The target was peptide methionine sulfoxide reductase MsrA.

Target sequence: MQTIILGGGCFWCTESVFLSVKGVQSVVSGYMGGDAVSANYEDVCSGTTGHVEVIKVEFDESVVPLEVVLDVFFATHDPTTMDRQGNDVGSQYRSVVFYTDEEQKPTVDRTINKLRDMGVNVVTEVHPAMEFYRAEESHQDFFNRNPGQAYCNFAIPPKLAKLRKEFSKYMVS

Starting minibinder sequence: SDEAIVAQMNPEQRDHYEQMQRLIDKLENGEELTEEDQQAMRRIFAYMRRYIFSEDPVAKLMRRAFDRLIRLLERQQQ

The predicted pose of the binder on its target:
Amino acid sequence: MQTIILGGGCFWCTESVFLSVKGVQSVVSGYMGGDAVSANYEDVCSGTTGHVEVIKVEFDESVVPLEVVLDVFFATHDPTTMDRQGNDVGSQYRSVVFYTDEEQKPTVDRTINKLRDMGVNVVTEVHPAMEFYRAEESHQDFFNRNPGQAYCNFAIPPKLAKLRKEFSKYMVS
Amino acid sequence: SDEAIVAQMNPEQRDHYEQMQRLIDKLENGEELTEEDQQAMRRIFAYMRRYIFSEDPVAKLMRRAFDRLIRLLERQQQ
């Protein structure tokens, strides 16, 4: 069982992707990079707190290896934009990997280097994990709980389609 | 009425609402979005995060306009 913390834009989107990955045992939306006082949705939306919208992923590495978790992450968001993910502008939407174990870092570096060798201008930050702040309950399992929400219906289905096409072995049914 | 709700908007709400309507009109007419339009779109997305759970009448009208804008963007992607 390993844990990794990932920021790839709006955490509703990243959450939905990893809820669909076989071997992932837990996906929790939250904040990382700022202080406890500002770890709430309203303050983080200002883009001034230092927080990233992240997901904390707990996964069984014997079912889904760390390399695959990272390949899914980089395939389902844009790692080439500073302080933005698509139309979502702000430092809270930046691309970041927070590793929880030093043994994970070589795999993170290899994944990024593979993308750079293919010509992708990866700007993803890589840091050891800091304090994780769980987001408000209304933000957990958001797409399943808010299936009529237009932003989610615009942003999430293309990511799930890519997951289904490229990572079918690792999708939950 | 929608007109009565629009009259209640503060200047910031009014500006974002008018930008949404302008972009909706462009997309309905099949016009391409300029870089300035894309920047306006990004500001609208950032602003609308404040209104995801509000039951205020202004917030509801803003969300309805935003939902229409999103559906038009989705059609453009196909």
């Amino acid at each position: 069982m390993q844990t990794i913390i990932l920021g790839g834009g709006c955490f509703w989107c990243t959450e939905s992707v990893f809820l669909s990955v076989k071997g992932v045992q837990s996906v929790v939306s939250g904040y990382m990079g700022g202080d406890a006082v500002s770890a709430n949705y309203e303050d983080v939306c200002s883009g001034t707190t230092g927080h990233v919208e992240v997901i904390k992923v707990e996964f069984d590495e014997s079912v889904v290896p760390l390399e695959v978790v990272l390949d899914v992450f980089f395939a389902t968001h844009d790692p080439t934009t500073m302080d933005r993910q698509g139309n979502d502008v702000g430092s809270q939407y930046r691309s970041v990997v927070f590793y929880t174990d030093e043994e994970q870092k070589p795999t993170v570096d290899r994944t990024i280097n593979k993308l750079r060798d293919m010509g992708v201008n990866v700007v993803t930050e890589v840091h050891p994990a800091m304090e994780f702040y769980r987001a408000e309950e209304s933000h957990q399992d958001f797409f399943n709980r808010n299936p009529g929400q237009a932003y989610c219906n615009f942003a999430i289905p293309p990511k799930l389609a890519k997951l289904r096409k490229e990572f079918s072995k690792y999708m939950v049914s | 009425s929608d007109e009565a709700i629009v009259a209640q908007m503060n200047p910031e709400q009014r500006d974002h609402y008018e930008q949404m309507q302008r972009l909706i009109d462009k997309l309905e007419n099949g016009e391409e979005l300029t870089e300035e339009d894309q920047q306006a779109m990004r500001r609208i997305f950032a602003y609308m995060r404040r209104y995801i759970f509000s039951e205020d009448p202004v917030a509801k009208l803003m969300r309805r306009a935003f939902d229409r804008l999103i559906r038009l963007l989705e059609r453009q992607q196909q």

None of these binders was made or assayed, and all structures and effects on binding are computed predictions.

## Variant 1

The binder received isoleucine in place of Arg49 (helix 3) and methionine in place of Gln77 (helix 4). The starting design had no reliable pose on the target, so its residues had no assignable contacts. The pair was predicted to be damaging. The variant's pose was also uncertain, and the starting design remained the running best.

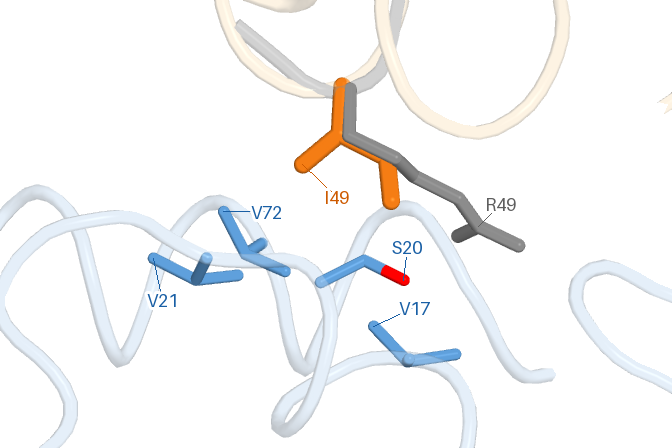
Isoleucine (orange, new) in place of binder Arg49 (gray, old), with target Val17, Ser20, Val21 and Val72 (blue) and the old binder overlaid on the new pose. Dashes in these pictures mark polar contacts in a single prediction; the description keeps to bonds found in a majority of the models.

## Variant 2

Isoleucine in place of binder Arg49 was combined with two helix 4 edits, methionine in place of Asp67 and alanine in place of Leu73. Together they were predicted to be damaging. Two charges were lost, but no dependable pose showed whether either mattered.

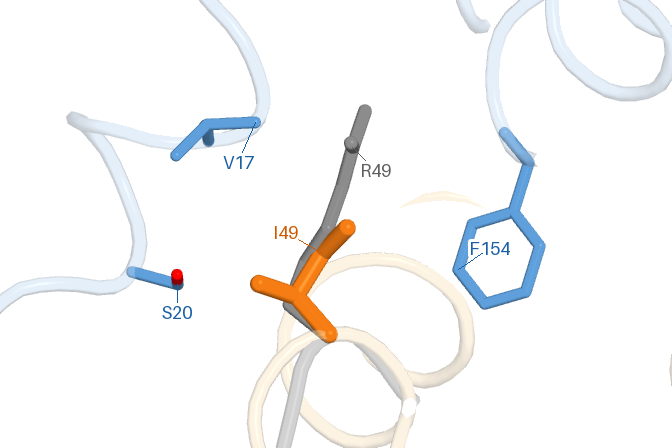
Isoleucine in place of binder Arg49, overlaid in the new pose with target Val17, Ser20 and Phe154.

## Variant 3

The only edit was asparagine in place of binder Arg49. It was predicted to be damaging. Contacts remained unresolved, although the result suggested that arginine's length or positive charge was useful.

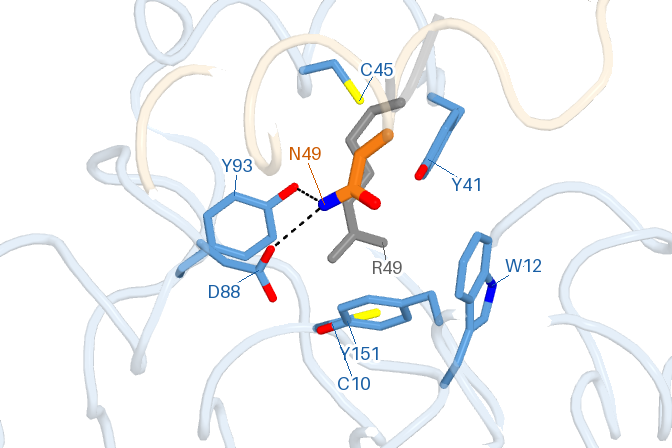
Asparagine in place of binder Arg49, with target Cys10, Trp12, Asp88 and Tyr151.

## Variant 4

Leucine in place of binder Arg49 was also predicted to be damaging, with no clear pose. A hydrophobic side chain apparently could not stand in for arginine either.

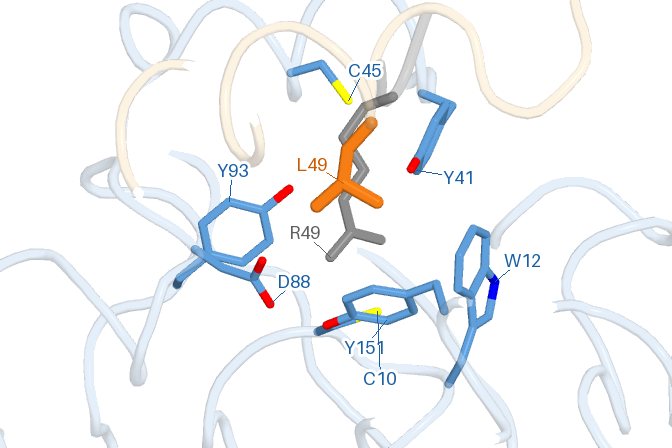
Leucine in place of binder Arg49, with target Trp12, Asp88, Tyr93 and Tyr151.

## Variant 5

This binder carried isoleucine in place of Phe45 and tyrosine in place of Ala46 on helix 3, with alanine in place of Ile70 on helix 4. This redistribution of bulk was predicted to be damaging. No trustworthy contacts were available to explain why.

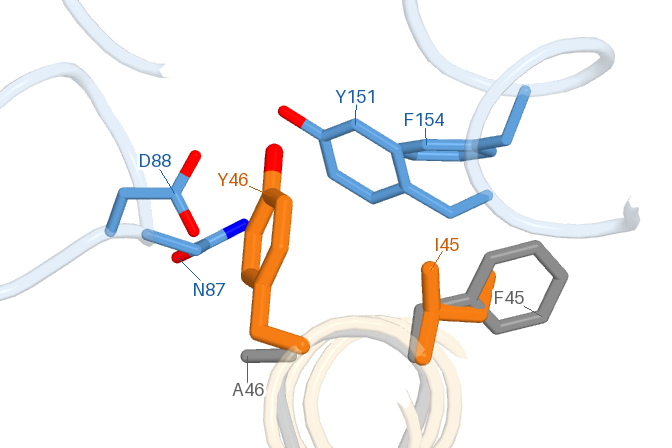
Isoleucine and tyrosine in place of binder Phe45 and Ala46, overlaid in the new pose with target Asn87, Asp88, Tyr151 and Phe154.

## Variant 6

Methionine was tried alone in place of binder Phe45. The predicted effect was damaging. The pose stayed uncertain, but since methionine is also hydrophobic, the ring's shape or rigidity may have mattered.

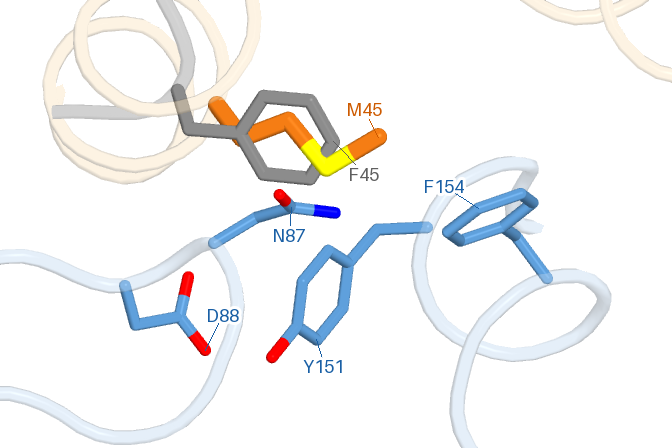
Methionine in place of binder Phe45, with target Asn87, Tyr151 and Phe154.

## Variant 7

The binder took tryptophan in place of Arg49 and histidine in place of Ile70. Introducing these two rings was predicted to be damaging. The binder could not be placed reliably, leaving the cause open.

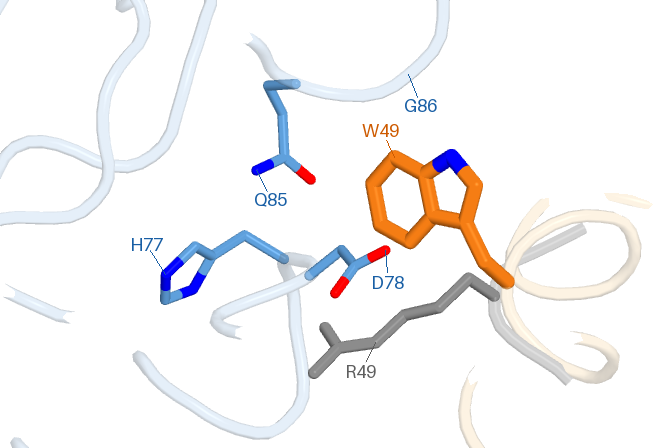
Tryptophan in place of binder Arg49, overlaid in the new pose with target His77, Asp78, Gln85 and Gly86.

## Variant 8

The binder edits were leucine in place of Phe45, glutamine in place of the loop residue Phe53, and aspartate in place of Ile70. The set was predicted to be damaging. Loss of nonpolar surface was a possible cause, though no firm pose supported it.

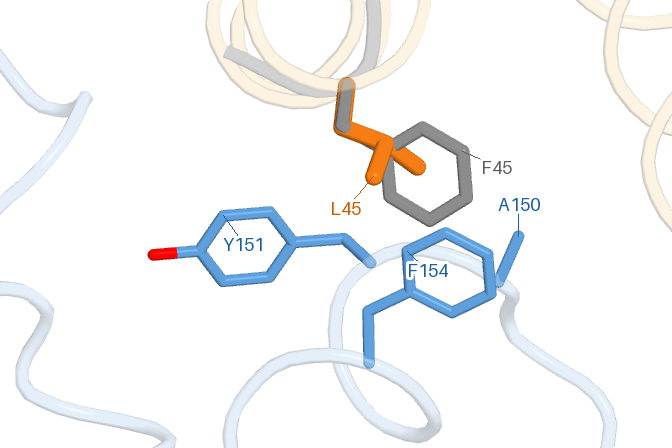
Leucine in place of binder Phe45, overlaid in the new pose with target Ala150, Tyr151 and Phe154.

## Variant 9

Valine in place of binder Leu73, on helix 4, was predicted to be damaging. Contacts were again undefined. Valine is shorter than leucine and less suited to helices, and either property could have contributed.

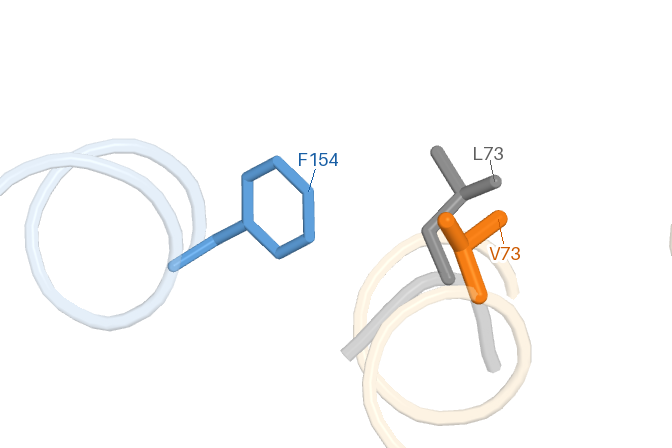
Valine in place of binder Leu73, with target Phe154.

## Variant 10

This binder had histidine in place of both Phe45 and Gln77, and threonine in place of Ile70. The edits were predicted to be damaging. Two hydrophobic positions had become more polar, but the uncertain pose offered no specific explanation.

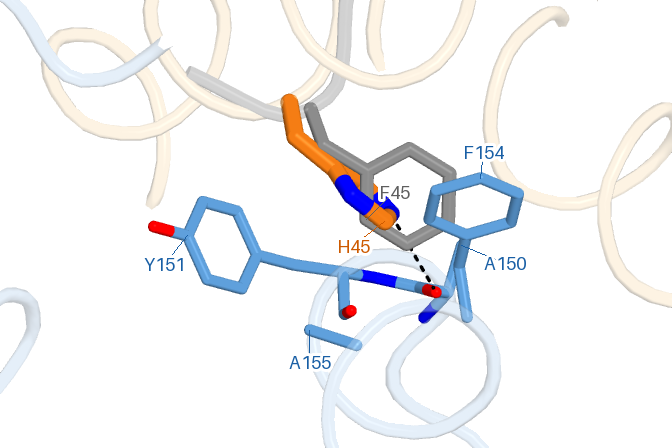
Histidine in place of binder Phe45, overlaid in the new pose with target Ala150, Tyr151, Phe154 and Ala155.

## Variant 11

Lysine in place of binder Glu74 reversed a charge on helix 4. The edit was predicted to be tolerated, with little change either way. Lys74 hydrogen-bonded to the backbone of target Asn153, apparently without net benefit, and the starting design remained the running best.

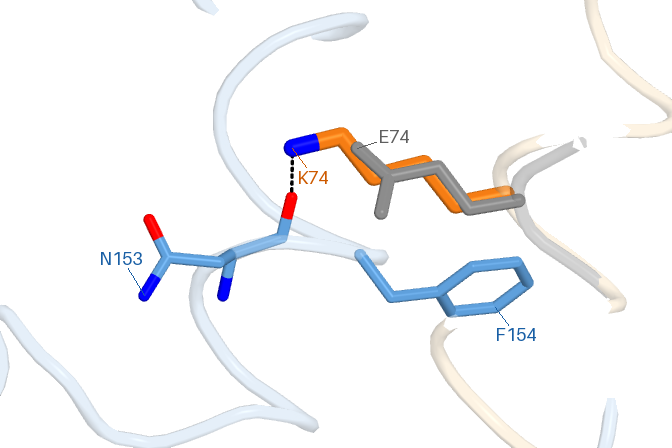
Lysine in place of binder Glu74, with target Asn153 and Phe154.

## Variant 12

The binder received threonine in place of Gln38 and tyrosine in place of Arg49 on helix 3, plus lysine in place of Ile52 in the following loop. The combination was predicted to be damaging. It had no reliable pose, and the three effects could not be separated.

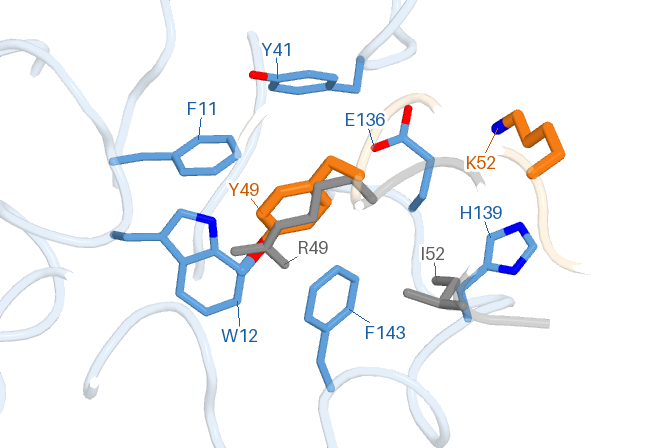
Tyrosine and lysine in place of binder Arg49 and Ile52, overlaid in the new pose with target Trp12, Tyr41, Glu136 and His139.

## Variant 13

Alanine in place of binder Asp25 (helix 2) was paired with arginine in place of Gln77 (helix 4). The pair was predicted to be advantageous, and this variant became the running best. Arg77 lay against target Phe154 and hydrogen-bonded to its backbone, whereas Ala25 made no persistent target contact. Arginine's long chain and hydrogen-bond-donating tip plausibly suited that spot, although neither edit was tried alone.

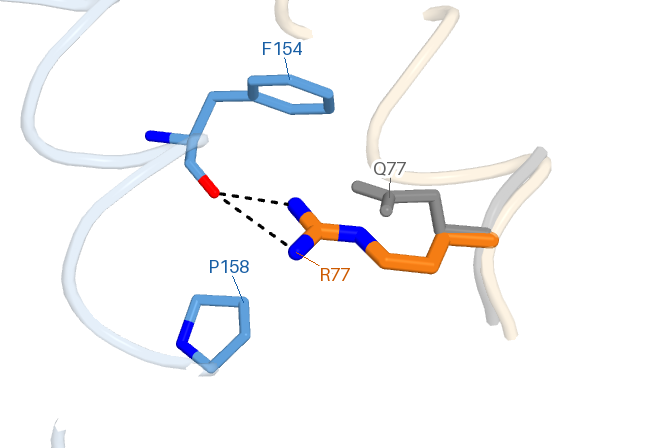
Arginine in place of binder Gln77, with target Phe154 and Pro158.

## Variant 14

Lysine was put in place of binder Arg49, which in the running best touched target Cys10 and Tyr151, hydrogen-bonded to that tyrosine and formed a salt bridge with target Asp88. The exchange was predicted to be tolerated, with no clear gain, and was not kept. Lys49 retained the Asp88 and Tyr151 interactions and touched target Trp12 instead of Cys10, while binder Ile52 lost contact with target Tyr41. The preserved salt bridge may explain why lysine could substitute where asparagine and leucine could not.

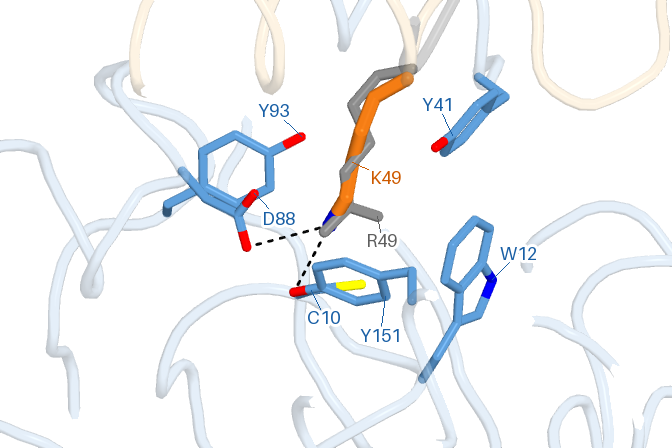
Lysine in place of binder Arg49, with target Cys10, Trp12, Asp88 and Tyr151.

## Variant 15

Lysine in place of binder Arg49 was joined by methionine in place of Phe53 and leucine in place of Asp67. On the target, Arg49 had paired with Asp88, Phe53 had rested against Ser138, His139 and Phe142, and Asp67 had touched Ala150. The set was predicted to be damaging and was dropped. The pose became uncertain again. Since lysine alone was tolerated, the other edits or their combination were the likelier cause.

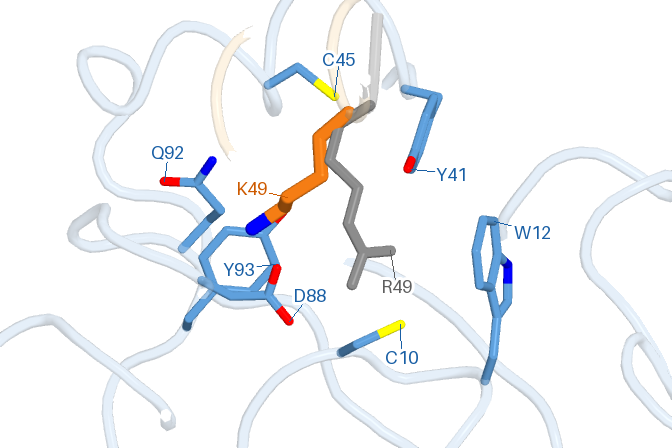
Lysine in place of binder Arg49, overlaid on the earlier design's pose with target Cys10, Trp12, Asp88 and Tyr93.

## Variant 16

Isoleucine was put in place of binder Glu74, which lay against target Phe154. Predicted to be advantageous, the edit entered the running best. Ile74 touched the same residue. A nonpolar side chain probably suited the aromatic ring better than a charged one, consistent with the earlier lack of gain from lysine.

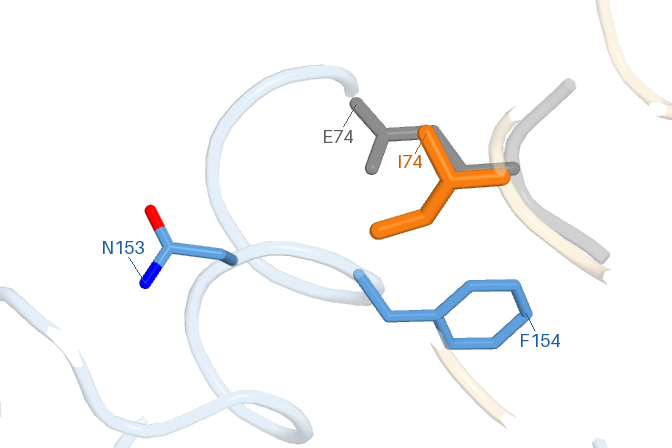
Isoleucine in place of binder Glu74, with target Asn153 and Phe154.

## Variant 17

Binder helix 3 received asparagine in place of Arg42, isoleucine in place of Met48 and lysine in place of Arg49. Arg42 had touched target Asn87 and Val89 while lying near the like charge of target Arg84. Met48 had no lasting target contact, and Arg49 had engaged target Cys10, Asp88 and Tyr151. The set was predicted to be strongly advantageous, and all three edits were kept.

Asn42 retained both packing contacts and added a hydrogen bond to target Asn87, while Ile48 still had no lasting contact. Lys49 kept the salt bridge and sat among target Cys10, Trp12, Asp88, Tyr93 and Tyr151, with a hydrogen bond to Tyr93 and a backbone hydrogen bond to target Tyr41. Elsewhere, binder Phe45, Ile52 and Phe66 gained contacts with target Phe154, Gln149 and Ala150, respectively. Binder Ile52 lost target Tyr41, and binder Asp67 lost target Ala150. Relief of charge repulsion may have let the helix settle more favorably, but no edit could be credited individually, and lysine alone had earlier made little difference.

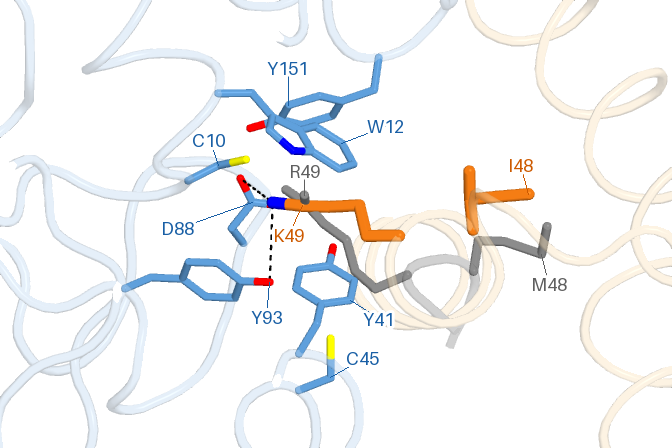
Lysine and isoleucine in place of binder Arg49 and Met48, with target Cys10, Trp12, Tyr41, Asp88, Tyr93 and Tyr151.

## Final design and target preferences

Variant 17 was the best design overall and was predicted to be far better than the start. It carried Ala25, Asn42, Ile48, Lys49, Ile74 and Arg77.

Final sequence: SDEAIVAQMNPEQRDHYEQMQRLIAKLENGEELTEEDQQAMNRIFAYIKRYIFSEDPVAKLMRRAFDRLIRLLIRQRQ

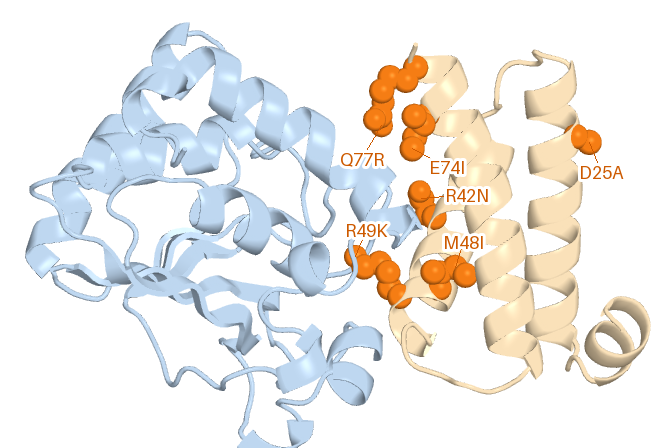
The final complex, with the target in pale blue, the binder in pale orange and side chains that differ from the start as orange spheres.

The predictions favored a long, positively charged side chain at binder position 49, paired with target Asp88 in largely aromatic surroundings. At position 42, the favored design had a neutral hydrogen-bonding residue beside target Asn87. Binder Phe45 supplied an aromatic ring against target Asn87, Tyr151 and Phe154. In the binder's loop, hydrophobic Ile52 met target Trp12 and Gln149, and Phe53 met target Ser138, His139 and Phe142.

Along binder helix 4, the predictions favored a nonpolar face of Phe66, Ile70, Leu73 and Ile74 over target Ala150, Tyr151 and Phe154, with binder Arg77 reaching the Phe154 backbone. They argued against removing the charge at binder position 49, replacing the ring at 45, shortening Leu73 to valine or keeping a charge at 74. Positive charge near target Arg84 and replacement of binder Ile52, Phe53 or Ile70 also appeared best avoided, although that evidence came only from combined edits.